# Reshaping a nanobody against a Crp/Fnr regulator

The surface this nanobody covers is a set of short strands, their neighboring loops and part of a helix, mixing charged side chains with hydrophobic patches. It belongs to a Crp/Fnr family transcriptional regulator from Micrococcales, and the sequence may represent just one domain. All structures and binding outcomes here are predictions, with no measured affinity behind them.

Target sequence: MDDVTALLAQARADVTAQSTATVAQRVATTLLRLAEKFGQDSSSGATLIQLPLSRTDLAGMTGSTPESVSRVMSQLRKDGIIDSGRRWTAILDGDRLLATVAASA

Starting nanobody: EVQLVESGGGVVQPGGSLRLSCAASGSTSGIITMAWYRQAPGKQRELVALIHRSGATVSADSVKGRFTISRVNAKDTVYLQMNSLRPEDTALYYCYMRQQRPGGEVDYWGQGTLVTVSS

A model of the two together, with the target as the first chain:
């Protein structure tokens, strides 16, 4: 019942810590942390996050705009790193998502 | 254009098994995601399981360990093996596919196949 409230509080703290990272790095970090707390792992190594995450929600969590988040999410989907639907996000390739966090620009 | 035809629904006792199948036909190149969704009366349609063209699969927590999504011959047919069925699995089950086309992605939905699990 209070998972969403705790999620929002943690995301706000994460935004402060990520103030120097790119939007792509901040989105990737946020998705990995959500996967750790709420994800359902599969035998294929993919992880399903069954939370309704709007682009507005992710923008708030990452200190960015819905447009910037949408571009990042779109590129991650094109690259096969994630997939998403209305009430879920799947991390298809966690190693490549982690590489996005580590990339320096 | 892609057309989806589901089959395999029916009435089964708790603990039983069913296998749903979905045959895709038409211009099926560029399909990225194949999935099963379900909708029980009075509830929102929810993802049950998904298989991506990369081979990655995921499933909802409520069916983990009991339902398995798979495909045969790379692109044309997707299955949902449903074991240890429970009354709460009763729903209309929809096949879904998403295709990359010039100009964007297209969603396709089947008409649904009814699964009833009754004690």
């Amino acid at each position: 019942m209070d998972d969403v409230t705790a999620l929002l509080a943690q995301a706000r703290a994460d935004v402060t810590a990520q103030s120097t990272a790119t939007v792509a790095q901040r989105v990737a970090t946020t998705l990995l942390r959500l996967a750790e707390k709420f994800g359902q792992d599969s035998s294929s190594g993919a992880t399903l996050i069954q939370l309704p995450l709007s682009r507005t929600d992710l923008a708030g969590m990452t200190g960015s705009t819905p447009e910037s988040v949408s571009r990042v999410m779109s590129q991650l989907r094109k690259d096969g790193i994630i997939d998403s639907g209305r009430r879920w996000t799947a991390i298809l390739d966690g190693d490549r998502l982690l590489a996005t966090v580590a990339a320096s620009a | 254009e892609v057309q989806l035809v589901e089959s395999g629904g029916g009435v089964v006792q708790p603990g039983g098994s069913l296998r749903l199948s979905c045959a895709a036909s038409g211009s099926t190149s560029g399909i990225i995601t194949m999935a099963w969704y379900r909708q029980a009366p009075g509830k929102q349609r929810e993802l049950v399981a998904l298989i991506h063209r990369s081979g990655a699969t995921v499933s909802a927590d409520s069916v983990k360990g009991r339902f398995t999504i798979s495909r045969v011959n790379a692109k044309d047919t997707v299955y949902l093996q449903m074991n240890s069925l429970r009354p709460e699995d009763t729903a209309l089950y929809y096949c879904y596919m998403r295709q990359q086309r010039p100009g964007g992605e297209v969603d396709y939905w089947g008409q649904g196949t009814l699964v009833t699990v009754s004690s």

Residues are numbered sequentially along each chain, without an antibody numbering scheme. Every substitution is in the binder, and each design is compared with the baseline, the best design so far.

## 1. What does Leu50→Lys/Ala56→His/Glu105→Tyr do?

It ranks far lower, with no reliable binding pose. In the starting binder, CDR2 residues Leu50 and Ala56 rest against target Trp88 and Leu92, while Glu105 in CDR3 forms a salt bridge with target Arg77. Adding charge and bulk at hydrophobic contacts could hurt, as could removing the acid, but their effects cannot be separated.

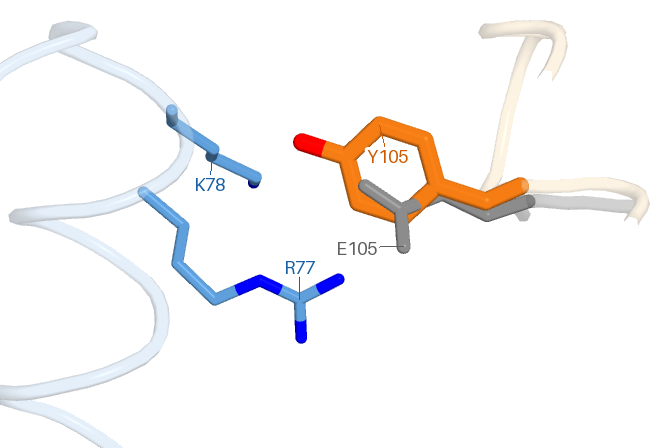
Glu105→Tyr is overlaid on the earlier pose near target Arg77 and Lys78, with the old side chain gray, the new one orange and target residues blue. In every panel, a dashed line is a polar contact in that particular model; the text counts only contacts that most of the models share.

## 2. How does Thr33→Asn/Ser59→Val/Arg98→Ile/Glu105→Asp fare?

Predicted affinity is much lower, and the binder's placement becomes uncertain. Target Asp83 normally takes a hydrogen bond from the binder's Thr33 in CDR1 and a salt bridge from its Arg98 in CDR3. Isoleucine cannot supply that charge, although the other substitutions may also matter.

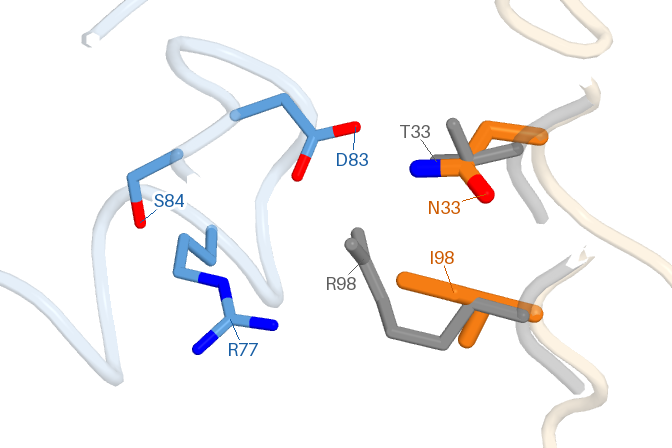
Arg98→Ile and Thr33→Asn are overlaid on the earlier pose beside target Arg77, Asp83 and Ser84.

## 3. What follows from Thr28→Ile/Ala56→Asn/Thr57→Ser/Glu105→Thr?

The design ranks lower and has no dependable pose. Binder Thr28 has no steady contact to lose, and Thr57 bonds to target Ser42 and Ser44 through its backbone, which serine retains. Likelier liabilities are a polar asparagine beside target Leu92 and the loss of the charge facing target Arg77.

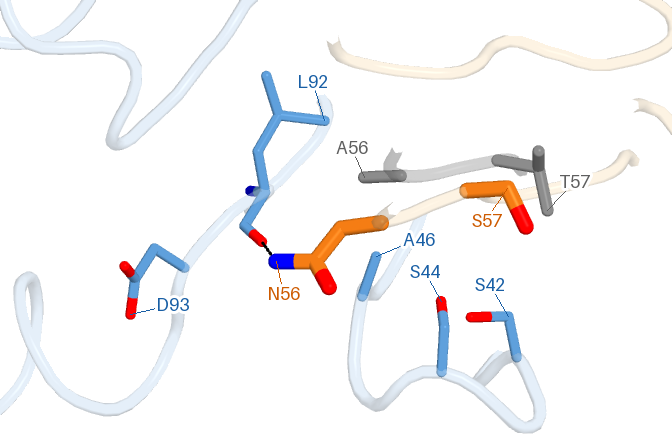
Thr57→Ser and Ala56→Asn are shown with target Ser42, Ser44, Ala46 and Leu92.

## 4. Where does Thr33→Ile/Leu50→Gln/Ser59→Met/Arg98→Lys lead?

This combination is predicted to destabilize the complex severely, leaving its geometry unresolved. Lysine keeps the positive charge facing target Asp83 but lacks arginine's broad hydrogen-bonding head. Isoleucine removes the hydroxyl serving that same aspartate, and glutamine brings polarity to target Trp88. Any of these could contribute.

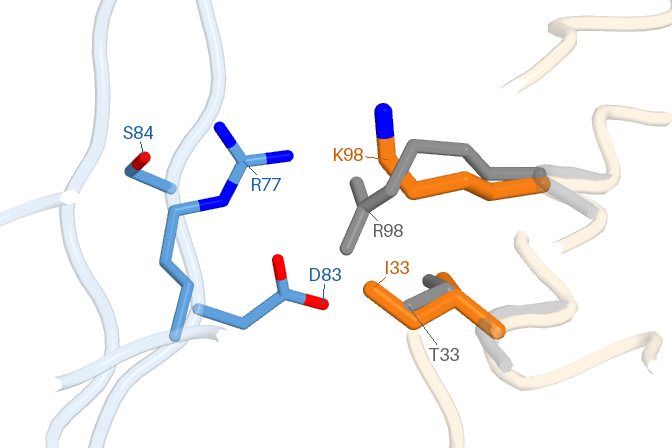
Arg98→Lys and Thr33→Ile are laid onto the earlier pose near target Arg77, Asp83 and Ser84.

## 5. What about Glu105→Asp alone?

It is predicted to impair binding greatly, and no convincing pose emerges. Aspartate keeps the charge but is one methylene shorter, so the salt bridge to target Arg77 probably depends on reach. This substitution alone could account for design 2.

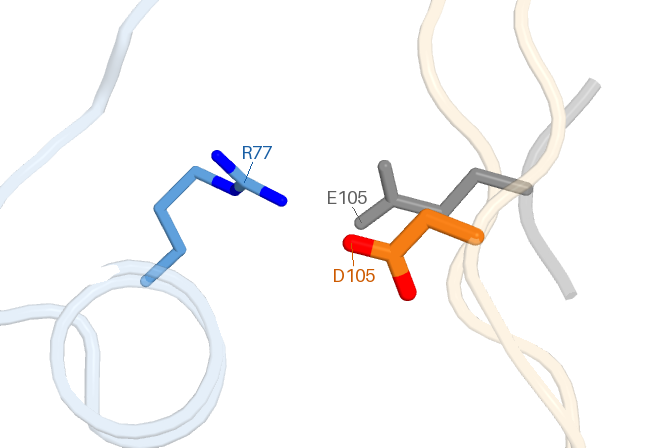
Glu105→Asp is shown with target Arg77.

## 6. How does Thr33→Val/Leu50→Ser/Ala56→Ile/Ser59→Gln compare?

It ranks far below the baseline, without a trustworthy pose. Valine has threonine's shape but cannot hydrogen-bond to target Asp83. Serine offers target Trp88 little surface, while isoleucine may crowd target Leu92. No single cause stands out.

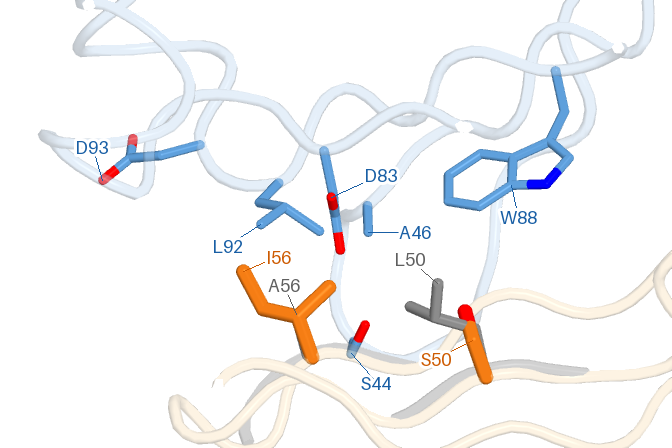
Ala56→Ile and Leu50→Ser are superimposed on the earlier pose near target Asp83, Trp88 and Leu92.

## 7. What is the effect of Ser59→Ala?

Predicted affinity is essentially unchanged, so the starting binder remains the baseline. Ser59 in CDR2 only grazes target Gln40 and Leu48, and alanine still brushes Leu48. The hydroxyl appears to contribute little.

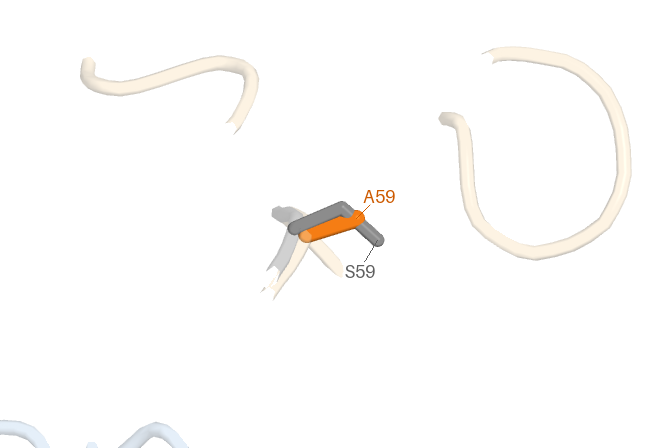
Ser59→Ala is shown with no target residue close enough to draw.

## 8. What happens with Leu50→Thr/Ser54→Asn/Ala56→Val?

These CDR2 substitutions are predicted to stabilize the complex, and they form the new baseline. Thr50 keeps the contact with target Trp88, Val56 keeps that with target Leu92, and Asn54 lightly touches target Gly80 and Leu92, where serine had no steady partner.

Binder His52 gains a hydrogen bond to the backbone of target Arg77 and contact with Gly80, while binder Tyr37 settles against target Trp88. Some contacts disappear, including the salt bridge from binder Arg98 to target Asp83. The gain may reflect a reseated CDR2, with no one substitution clearly responsible.

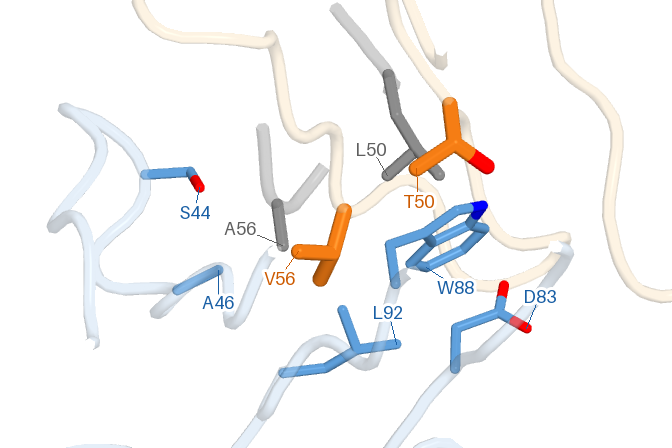
Ala56→Val and Leu50→Thr are shown with target Asp83, Trp88 and Leu92.

## 9. What does Thr33→Tyr change?

Predicted affinity falls sharply, and the pose becomes unreliable. Binder Thr33 both touches and hydrogen-bonds to target Asp83. Tyrosine also has a hydroxyl, but carries it beyond a large ring, probably too far out for this close contact.

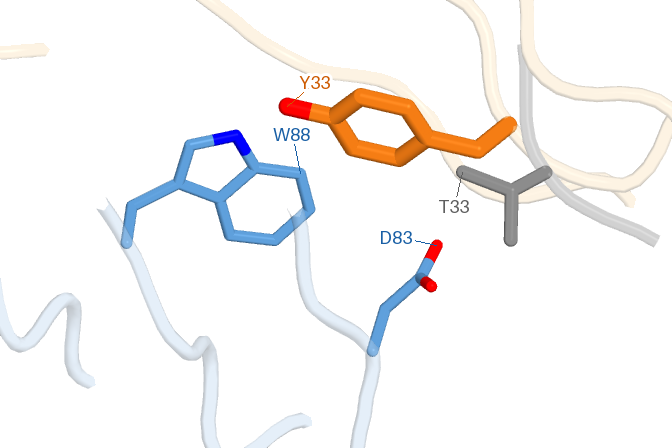
Thr33→Tyr is shown beside target Asp83 and Trp88.

## 10. How does Ile32→Arg/Thr57→Leu/Ser59→Leu rank?

It ranks much lower, with no well-defined complex. Binder Ile32 in CDR1 skims target Arg77 and Asp83, so arginine here might meet repulsion from Arg77. Leu57 could disturb the backbone bond to target Ser44, while Ser59 has only a faint contact with target Leu48 to lose.

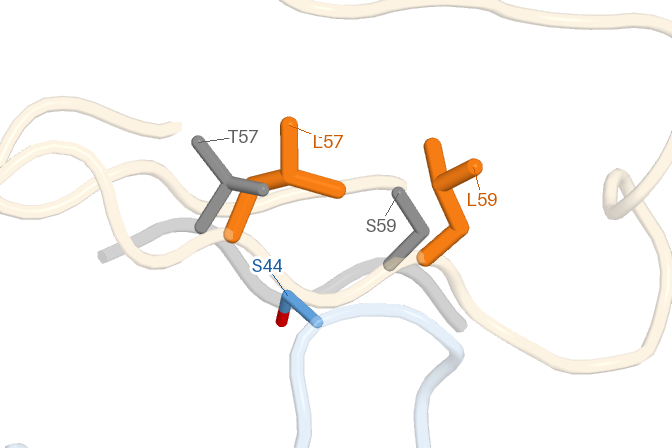
Thr57→Leu and Ser59→Leu are shown with target Ser44.

## 11. What comes of Arg53→Leu?

It is predicted to improve binding and becomes the baseline. Arg53 in CDR2 hydrogen-bonds to the backbone of target Lys78, whereas leucine has no steady contact, so the local change does not explain the gain. The benefit may be indirect: binder Ile32 now meets target Lys78, and binder Thr33 bonds to target Arg77 and touches Trp88. Binder Arg98 also no longer sits close to the like-charged target Arg77.

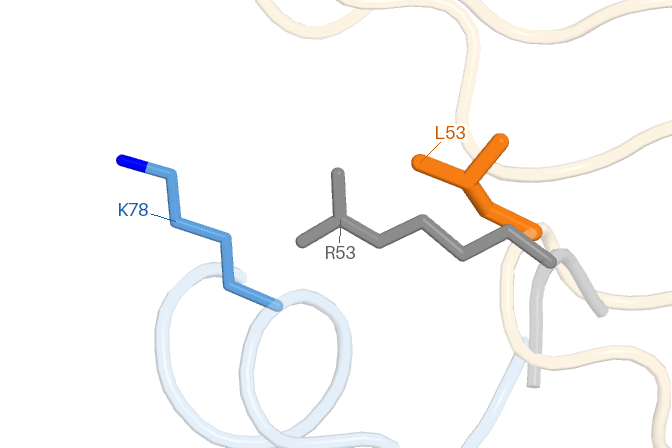
Arg53→Leu is shown with target Lys78.

## 12. What does Leu53→Arg/Ser59→Leu/Val106→Thr bring?

The complex is predicted to be strongly destabilized. Neither Arg53 nor CDR3's Thr106 holds a target contact, and Leu59 only grazes target Ser42 and Leu48. Binder Tyr96 loses its contacts with target Gly85 and Arg86, while binder Arg98 leaves Gly85 and approaches target Arg77 again. These shifts may explain the drop, but cannot be traced to one substitution.

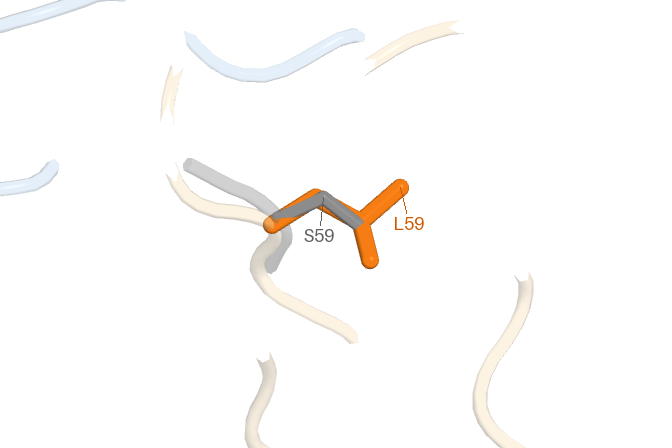
Ser59→Leu is shown without target residues, none being near enough to draw.

## 13. What is the result of Thr50→Ile/His52→Asp/Val58→Phe/Glu105→Asp?

It ranks far lower and cannot be placed with confidence. Aspartate at 52 replaces a ring lying against target Gly80, Asp83 and Leu92, and may repel Asp83. Larger side chains at 50 and 58 could crowd target Trp88 and Leu48. Glu105→Asp, already costly alone, confounds these readings.

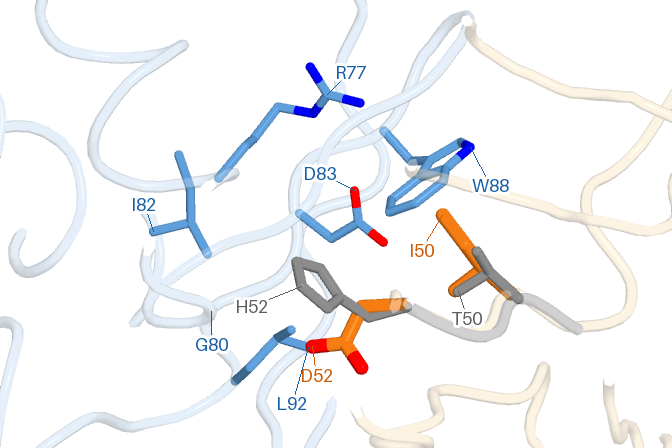
His52→Asp and Thr50→Ile are overlaid on the earlier pose near target Gly80, Asp83, Trp88 and Leu92.

## 14. How does Thr50→Leu/Asn54→Thr/Val106→Ile turn out?

Predicted affinity is far lower, with no settled pose. Leucine at 50 contacts target Trp88 in the starting binder, so it is not inherently incompatible, though it may fit the altered CDR2 poorly. Binder Asn54 barely reaches target Gly80 and Val106 has no steady partner, so the contacts leave this large drop unexplained.

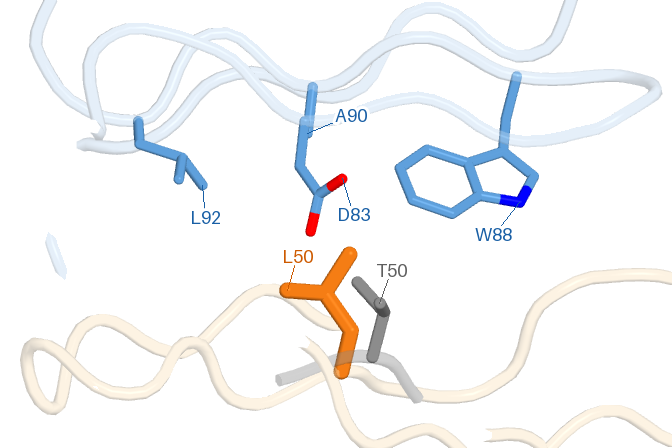
Thr50→Leu is shown with target Asp83, Trp88, Ala90 and Leu92.

## 15. Where does Thr28→Ile/Thr33→Ser/Leu53→Arg/Ser59→Leu stand?

It ranks higher and takes over as the baseline. Ser33 keeps the hydrogen bond to target Asp83 while giving up threonine's other contacts, and Arg53 again bonds to the backbone of target Lys78. Leu59 lies against target Ser43 and bonds through its backbone to Ser42. Ile28 has no steady contact.

Binder Thr50, Asn54 and Thr57 add hydrogen bonds to target Asp83, Gly80 and Ser43, respectively, a network that plausibly outweighs the contacts lost elsewhere. Arg53 and Leu59 also appear in design 12, so their value seems to depend on the accompanying residues.

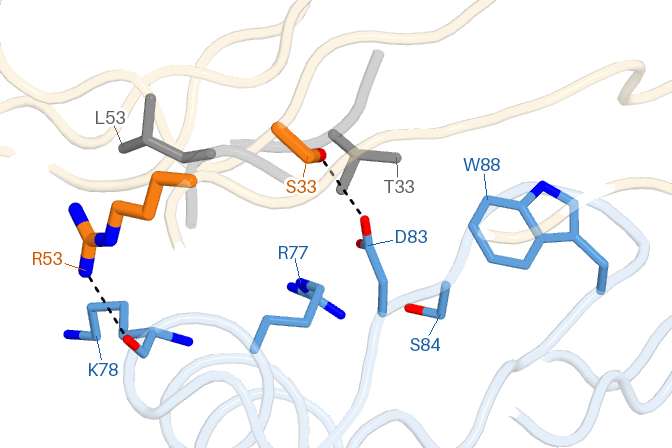
Thr33→Ser and Leu53→Arg are shown with target Arg77, Lys78, Asp83 and Trp88.

## 16. What does His52→Glu do?

It is predicted to impair binding severely, and the pose is no longer credible. Binder His52 bonds to the backbone of target Arg77 and nestles against Gly80 and Leu92. Glutamate has no ring and cannot donate that hydrogen bond when charged. Like aspartate in design 13, it also puts negative charge near target Asp83.

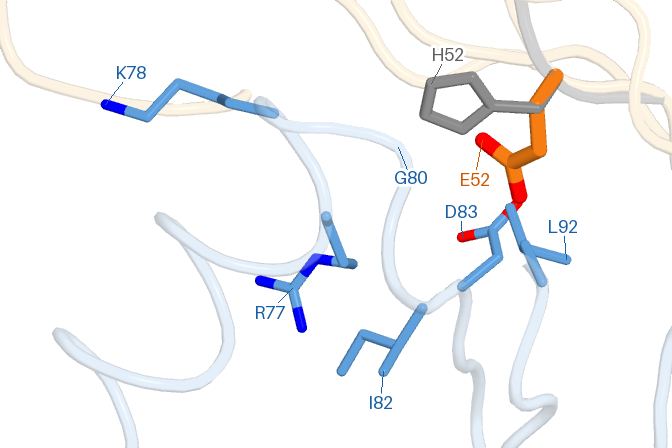
His52→Glu is laid onto the earlier pose beside target Arg77, Gly80, Asp83 and Leu92.

## What does this target want from a binder?

Design 15 is the best overall, ranking far above the start with a confidently modelled interface. It carries Thr28→Ile/Thr33→Ser/Leu50→Thr/Ser54→Asn/Ala56→Val/Ser59→Leu.

Final nanobody: EVQLVESGGGVVQPGGSLRLSCAASGSISGIISMAWYRQAPGKQRELVATIHRNGVTVLADSVKGRFTISRVNAKDTVYLQMNSLRPEDTALYYCYMRQQRPGGEVDYWGQGTLVTVSS

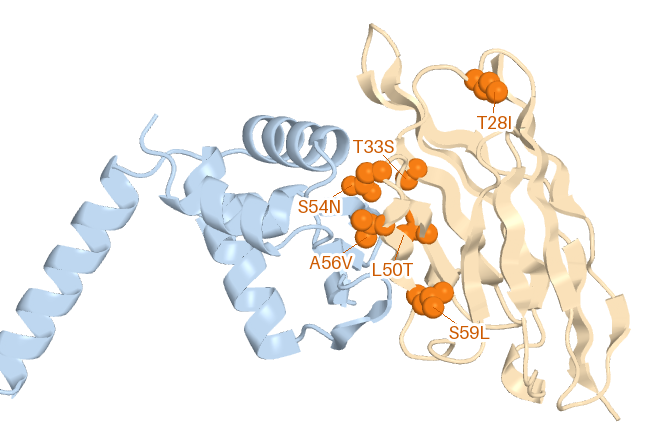
The final complex shows the target in pale blue and the binder in pale orange, with side chains that differ from the start as orange spheres.

The predictions favor surrounding target Asp83 with small hydroxyl side chains at binder positions 33 and 50, alongside Arg98. Target Arg77 is best served by a full-length glutamate at binder position 105 and a histidine at 52 that bonds to its backbone.

Modest hydrophobic side chains suit the nonpolar patches: binder Val56 meets target Leu92, Val58 meets Leu48 and Ala90, and Leu47 meets Trp88. Binder residues 57 and 59 hold the target's Ser42–Ser44 stretch, largely through backbone bonds. In the framework, Tyr37 and Gln44 hydrogen-bond to target Trp88 and Arg87, though neither is varied here.

The clearest things to avoid, each isolated by a single substitution, are a shorter acid at 105, a bulky ring at 33 and glutamate at 52. Binder positions 53 and 59 appear to depend on context, and the predictions favor Arg53 and Leu59 only as part of the final combination.